# Mutating a nanobody against a Bacteroidota N-acetyltransferase

The target is an N-acetyltransferase from Bacteroidota: MDNERIIVQLELSEQRGMFFIEKEGEKIAFMTFRYSDNFHIIVDHTRVNDTYRNKGYAKLLLEHMVNYAKKNQFIIIPVCSFVSYELSHNPDYKNLAKE

The starting binder is a nanobody, numbered sequentially along its chain: QVQLVESGGGLVQAGGSLRLSCAASGRTYLIGEMGWFRQAQGKEREFVATIDWFVDDTYYTNSVKGRFTISRDDATNTVYLQMNSLKPEDTAIYYCAASWVSRIGDPMKLELVNYWGQGTQVTVSS

Predicted complex (target, then binder):
Amino acid sequence: MDNERIIVQLELSEQRGMFFIEKEGEKIAFMTFRYSDNFHIIVDHTRVNDTYRNKGYAKLLLEHMVNYAKKNQFIIIPVCSFVSYELSHNPDYKNLAKE
Amino acid sequence: QVQLVESGGGLVQAGGSLRLSCAASGRTYLIGEMGWFRQAQGKEREFVATIDWFVDDTYYTNSVKGRFTISRDDATNTVYLQMNSLKPEDTAIYYCAASWVSRIGDPMKLELVNYWGQGTQVTVSS
């Protein structure tokens, strides 16, 4: 019986935010952003711990980041290469990025 | 600067129902999670229910499970608390709360609340 669930959690401040995944009390993957102005967020860092790579965690974090940006009417300025690539090559993310 | 405005409190007989609303305005992008606390006369403010602002996940204190339902309306940044099967011990001032932090599966911690509403009185008579 396998019912393992991957839950993305969120921490915000007035200057920045982080989406992350915890397993056994450890943050095994995270994606951070900071507010650039009233209309933009800069997504600047994505990390997945080596033992958890290639499990789709970075893409899951991006999905949550995109939903956050959509709900709050932010345009994403991608700084890291993973986010830049995904936003430019996935038609579901059309109009969410400024290059 | 998030503002929270509660409504929907009142007097109701035991066994009855009430629906509370909390509308958020201002810098609502700072909301990670919203929820409700309550404070009965002579008691400490206690957690009631919370809802994550971006996923459909909720958490309730044990004494209200099965009777209260929290929900949200994304278009209006409003959270609702449907309170059914009310008991006299549910009598309290109910406070809307919002936090920058959301931790799925955990109650919202009092010390992490960033914004409070002014409260709405719920009185349940025998």

Every structure and outcome here is a computed prediction, not a laboratory measurement.

## Trial 1: Y29W and L30N

Problem: In the binder's CDR1 loop, Tyr29 rests against target Tyr35, Asn72 and Phe74, and its backbone hydrogen-bonds to target Tyr68. Neighboring Leu30 touches target Glu14. Do Y29W and L30N strengthen the predicted hold?

Solution: No, predicted binding gets much weaker, so the starting design stays. The variant has no reliable placement on the target, leaving no contacts to explain the loss.

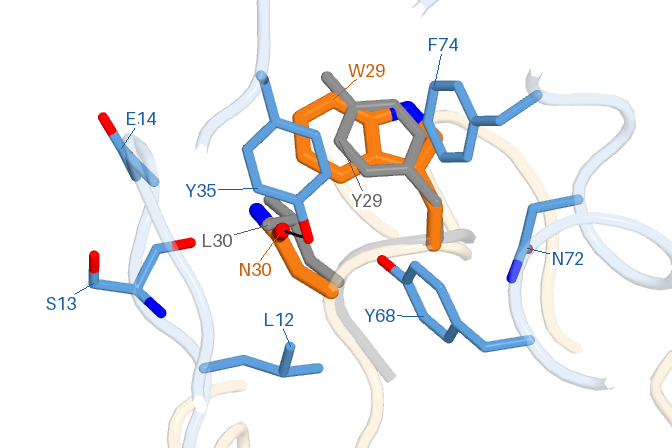
Y29W and L30N near target Glu14, Tyr35 and Phe74, with old side chains gray, new ones orange and target residues blue. In every panel, a dashed line is a polar contact in that particular model; the text goes by what most predictions agree on, which may be fewer bonds.

## Trial 2: Y29W and L30W

Problem: Tryptophan now replaces both binder Tyr29, beside target Tyr35, and binder Leu30, beside target Glu14. How does this pair look for binding?

Solution: Poor; predicted binding deteriorates sharply. The pose is again uncertain, and neither mutation can be singled out.

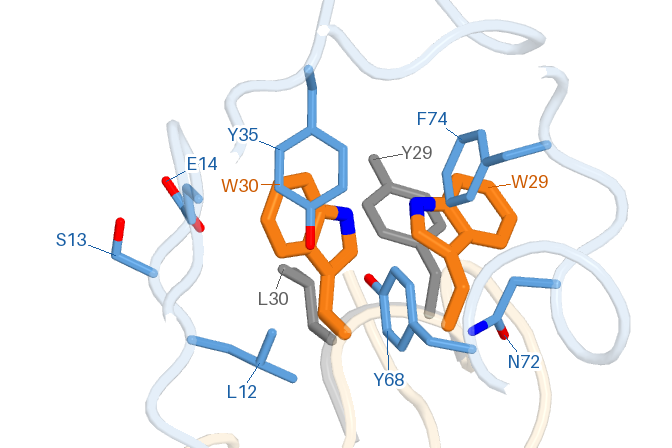
Y29W and L30W laid onto the earlier design's pose, near target Glu14, Tyr35 and Phe74.

## Trial 3: L30A and G32T

Problem: L30A shortens the binder's leucine at target Glu14, while G32T adds a branched side chain where glycine grazes target Leu10 and Leu12. Is this variant stronger than the best design so far?

Solution: No, it is predicted to be weaker. No dependable pose emerges, so lost packing at 30 and crowding at 32 are only guesses.

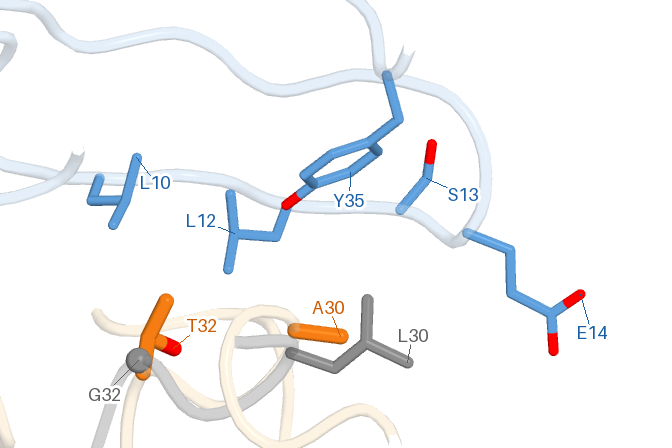
L30A and G32T near target Leu10, Leu12 and Glu14.

## Trial 4: Y29F and F54Y

Problem: Y29F removes a hydroxyl from the binder ring beside target Tyr35, Asn72 and Phe74. F54Y adds one to the CDR2 ring lying against target Leu10, Tyr68 and Lys71. Does predicted binding go up, go down or stay flat?

Solution: Up, by a large predicted margin, and both mutations are carried forward. Both rings keep their contacts, and binder Tyr54 adds a hydrogen bond to target Asn72. The pair may remove an unneeded hydroxyl while supplying one that has a partner, but their shares cannot be separated.

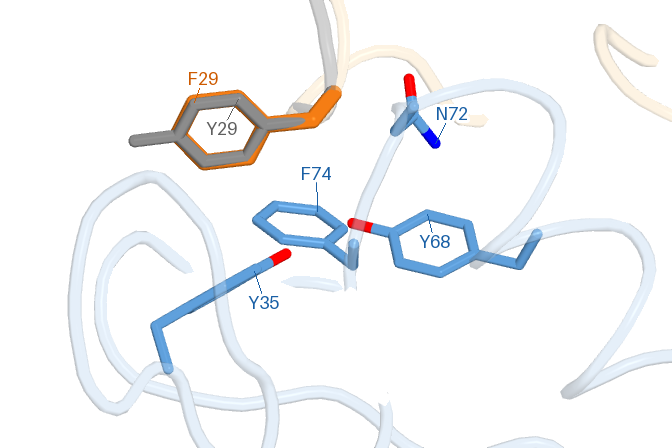
Y29F among target Tyr35, Tyr68, Asn72 and Phe74.

## Trial 5: L30Y and V55I

Problem: Binder Leu30 leans on target Glu14, and binder Val55 only brushes target His64. Would enlarging both, with L30Y and V55I, strengthen the grip?

Solution: No, the modelled grip weakens greatly. Binder Tyr30 meets target Ser13, Glu14 and Tyr35 and hydrogen-bonds to the Glu14 backbone, while binder Ile55 remains marginal. However, binder Arg27 loses its salt bridge to Glu14, which may cost more than the new contacts repay.

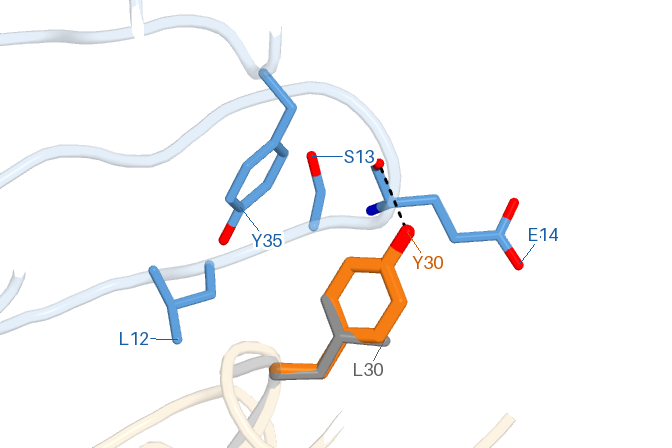
L30Y near target Ser13, Glu14 and Tyr35.

## Trial 6: Y54V and L112E

Problem: Y54V removes the binder ring that touches target Leu10, Tyr68 and Lys71 and bonds to Asn72. L112E puts a charge at a CDR3 position with no lasting target contact. Do they strengthen the hold?

Solution: No, computed binding gets weaker. Binder Val54 reaches only target Asn67 and Tyr68, and binder Glu112 finds no steady partner. Valine probably cannot replace the ring's breadth and hydroxyl, though Glu112 could matter indirectly.

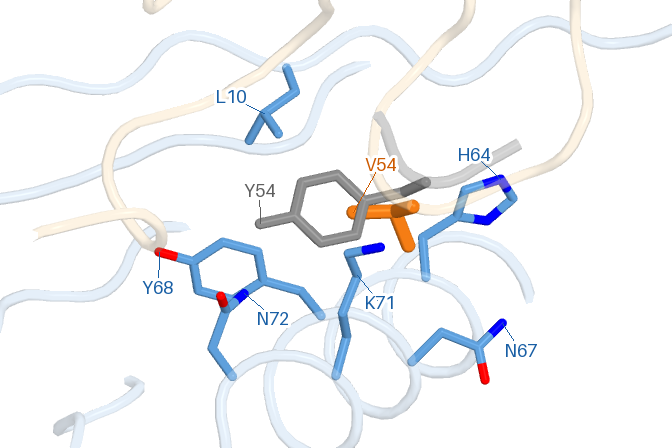
Y54V near target Leu10, Asn67, Tyr68, Lys71 and Asn72.

## Trial 7: R27M and W53E

Problem: Binder Arg27 forms a salt bridge with target Glu14. Binder Trp53 lies against target Lys71 and offers it a backbone hydrogen bond. How do R27M and W53E look for binding?

Solution: Poor; predicted binding falls steeply, with no trustworthy pose. Methionine cannot form a salt bridge and glutamate lacks tryptophan's broad surface, so either could contribute.

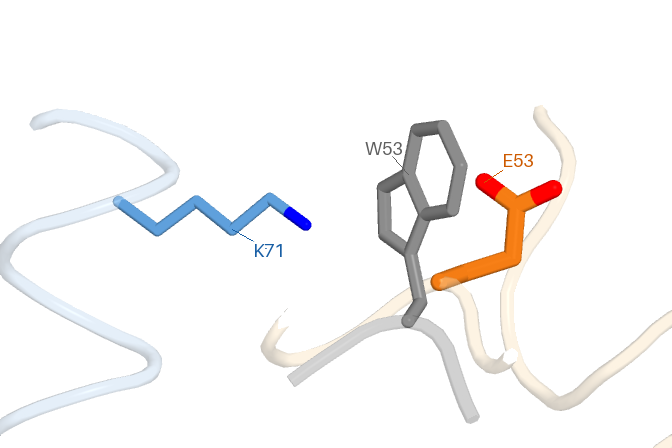
W53E beside target Lys71.

## Trial 8: W100R and I104N

Problem: In CDR3, binder Trp100 pairs backbones with target Leu12 and covers Leu12, Ser13 and Glu14. Binder Ile104 touches target Ile7, and its backbone bonds to target Gln9. Is the variant with W100R and I104N stronger than the best design so far?

Solution: Yes, it is predicted to be stronger, and both mutations stay. Binder Arg100 keeps the Leu12 contacts and adds a salt bridge to target Glu14, while binder Asn104 hydrogen-bonds to the backbone of target Val8. Matching the glutamate's charge plausibly helps, although neither mutation is tested alone.

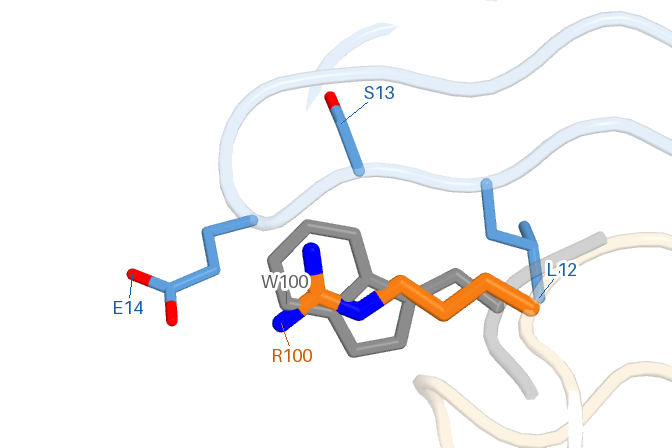
W100R near target Leu12, Ser13 and Glu14.

## Trial 9: Y54R and R100Y

Problem: Y54R replaces the binder ring that contacts target Leu10, Tyr68, Lys71 and Asn72. R100Y removes a charge paired with target Glu14. Is predicted binding up, down or flat?

Solution: Far down, in the prediction. Binder Arg54 keeps target Leu10 but otherwise turns to target Val8, Phe19 and His64. Binder Tyr100 retains the Leu12 contacts and hydrogen-bonds to Glu14. These bonds apparently do not make up for the former helix contacts and salt bridge.

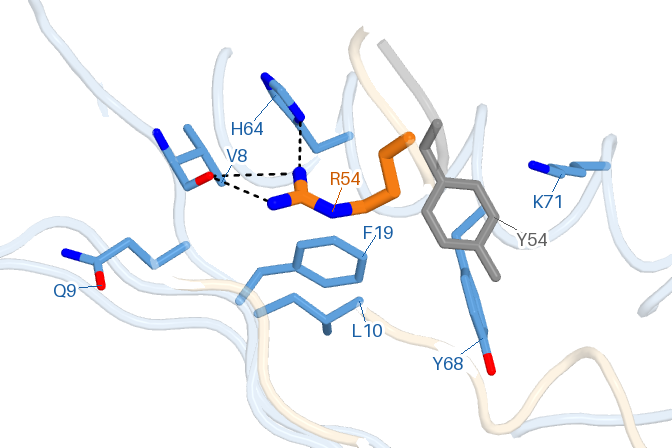
Y54R near target Val8, Leu10, Phe19, His64 and Tyr68.

## Trial 10: R100H and R103S

Problem: Binder Arg100 pairs with target Glu14, and binder Arg103 hydrogen-bonds to target Gln9. Would R100H and R103S tighten the grip?

Solution: No, the predicted grip loosens. Binder His100 holds target Leu12 without the salt bridge, and binder Ser103 makes no steady contact. Losing the arginines' reach and charge is a likely cause, even though binder Asn104 now touches target Ile7.

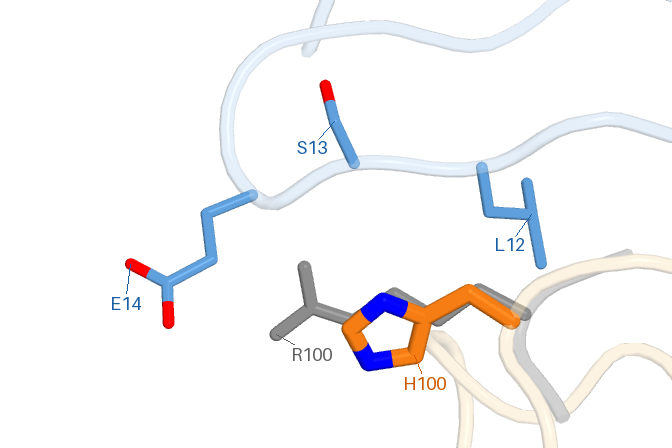
R100H near target Leu12, Ser13 and Glu14.

## Trial 11: F29W and L30S

Problem: F29W enlarges the binder ring against target Tyr35, Asn72 and Phe74. L30S swaps the leucine at target Glu14 for a small polar residue. Do they strengthen the hold?

Solution: No, modelled binding gets much weaker. Binder Trp29 preserves the ring's contacts, whereas binder Ser30 leaves Glu14 and merely skims target Leu12. That suggests the missing leucine is the larger problem.

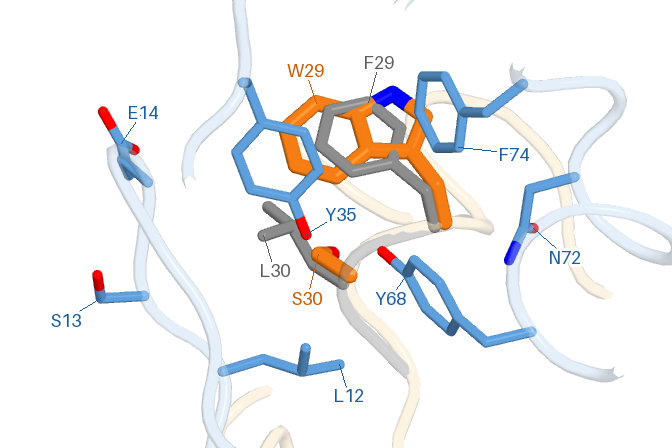
F29W and L30S near target Leu12, Glu14, Tyr35 and Phe74.

## Trial 12: D52S and N104P

Problem: Binder Asp52, in CDR2, has no stable target contact, while binder Asn104 bonds to the backbone of target Val8. How do D52S and N104P look for binding?

Solution: Promising: predicted binding improves, and both join the best design so far. Binder Pro104 gives up the hydrogen bond and nestles against target Ile7 and Gln9, perhaps also stiffening CDR3. Binder Ser52 has no steady partner, so contacts cannot explain any part it plays.

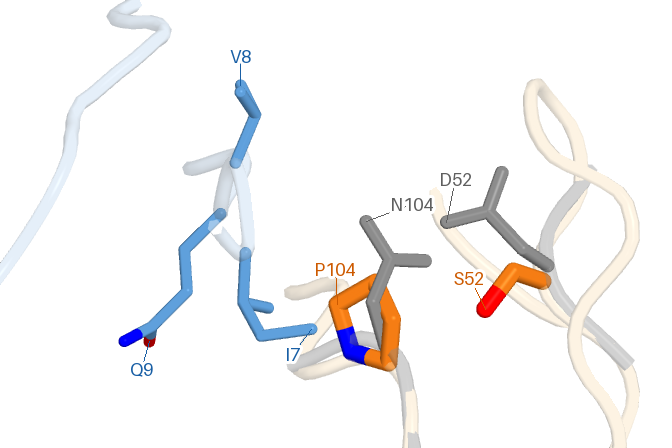
N104P and D52S, with target Ile7, Val8 and Gln9.

## Trial 13: F29L and G32D

Problem: F29L removes the binder ring beside target Tyr35 and Phe74. G32D introduces a charge where glycine scarcely reaches target Leu10 and Leu12. Is this variant a stronger binder?

Solution: No, it is predicted to be far weaker and cannot be placed with confidence. Lost aromatic packing or a charge beside leucines could be responsible.

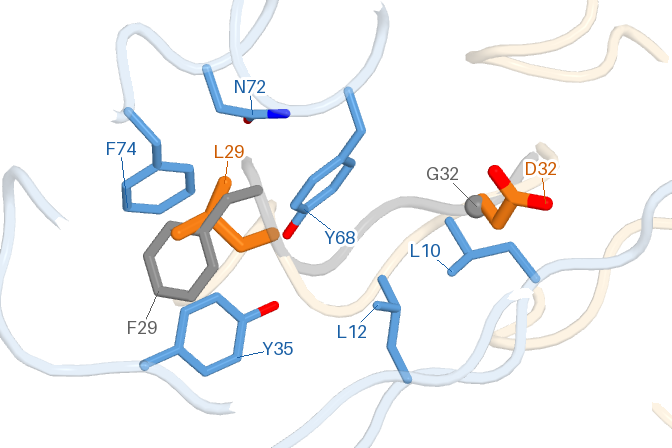
F29L and G32D near target Leu10, Leu12, Tyr35 and Phe74.

## Trial 14: I31L and G32N

Problem: Binder Ile31 lightly brushes target Leu12, and binder Gly32 grazes target Leu10 and Leu12. With I31L and G32N, is predicted binding up, down or flat?

Solution: Predicted binding is down. Binder Leu31 stays peripheral, while binder Asn32 presses on target Leu10 and bonds to its backbone. Meanwhile binder Ser102 loses its backbone pairing with Leu10, and binder Arg27 and Arg100 lose their salt bridges to target Glu14. The new contact may displace more valuable ones.

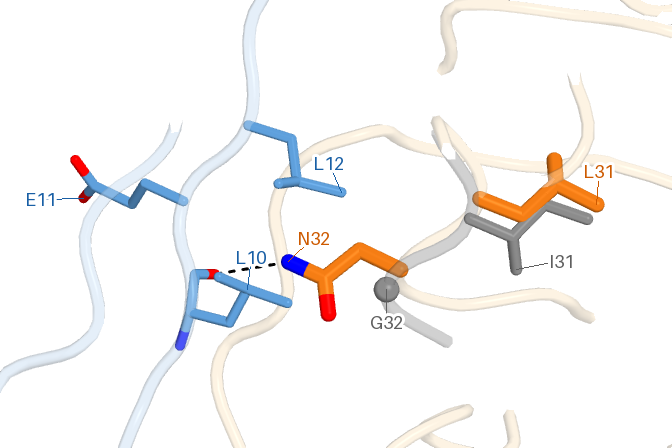
G32N and I31L near target Leu10, Glu11 and Leu12.

## Trial 15: G32A and P104I

Problem: G32A gives the binder a methyl group near target Leu10 and Leu12, and P104I replaces its proline against target Ile7 and Gln9. Would they strengthen the grip?

Solution: No, predicted binding stays roughly where it was, and neither is kept. Binder Ala32 meets target Leu10, while binder Ile104 touches target Val8 and His64 and makes backbone bonds to target Arg5 and Val8. Binder Tyr54 trades target Lys71 and Asn72 for Phe19 and His64, so gains and losses may cancel.

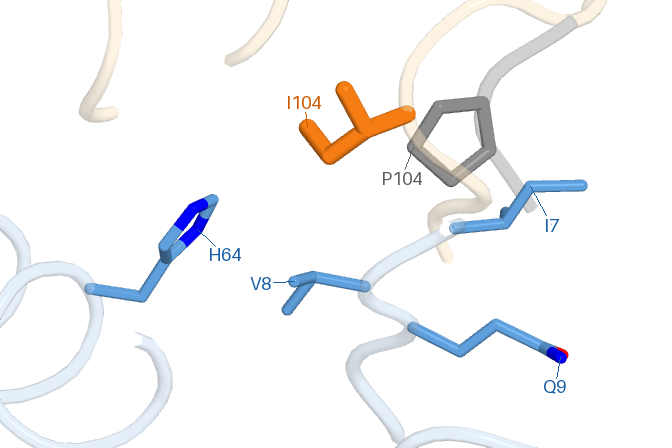
P104I near target Ile7, Val8, Gln9 and His64.

## Trial 16: R27K and F29W

Problem: Binder Arg27 pairs with target Glu14, and binder Phe29 sits against target Tyr35, Asn72 and Phe74. Do R27K and F29W strengthen the hold?

Solution: No, computed binding is about the same, so neither is adopted. Binder Lys27 keeps the salt bridge and Trp29 the ring's contacts, while binder Leu30 also reaches target Tyr35. Because tryptophan is tolerated here, the losses in trials 1, 2 and 11 more likely stem from replacing Leu30.

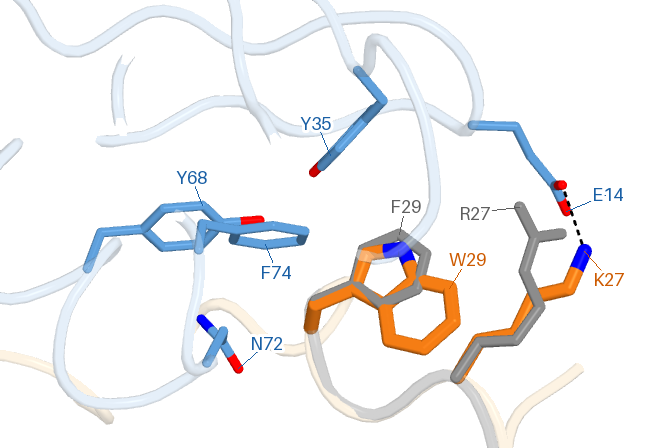
F29W and R27K near target Glu14, Tyr35, Asn72 and Phe74.

## The resulting design and what the target wants

The best design overall comes from trial 12, carries Y29F, D52S, F54Y, W100R and I104P, and has a confidently modelled interface with far stronger predicted binding than the start: QVQLVESGGGLVQAGGSLRLSCAASGRTFLIGEMGWFRQAQGKEREFVATISWYVDDTYYTNSVKGRFTISRDDATNTVYLQMNSLKPEDTAIYYCAASRVSRPGDPMKLELVNYWGQGTQVTVSS

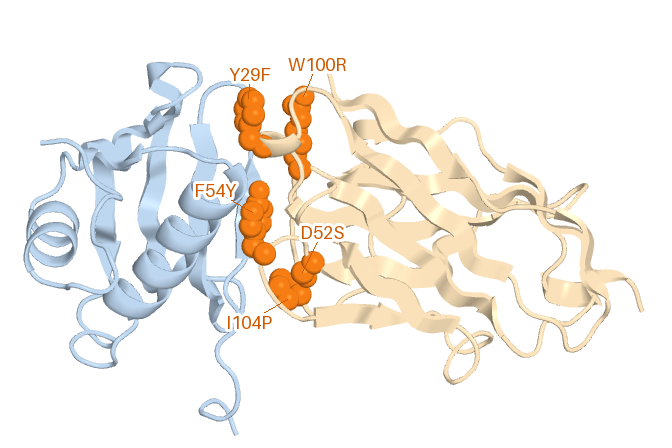
The final complex, with the target pale blue, the binder pale orange and side chains that differ from the start as orange spheres.

Because mutations come in pairs, preferences at single positions are inferences. The predictions favor two aromatic anchors on the binder: phenylalanine or tryptophan at 29, against target Tyr35 and Phe74, and tyrosine at 54, lying on target Leu10, Tyr68 and Lys71 and bonding to Asn72. Around target Glu14, they favor arginine or lysine at binder position 27, leucine at 30 and arginine at 100.

Along the target's strand, they favor backbone pairing from binder positions 100 and 102 to target Leu12 and Leu10. Proline suits binder position 104, with isoleucine comparable alongside Ala32. On the binder, they argue against replacing Leu30, removing either aromatic anchor, giving up the salt bridges to target Glu14, or putting a polar side chain larger than alanine at 32.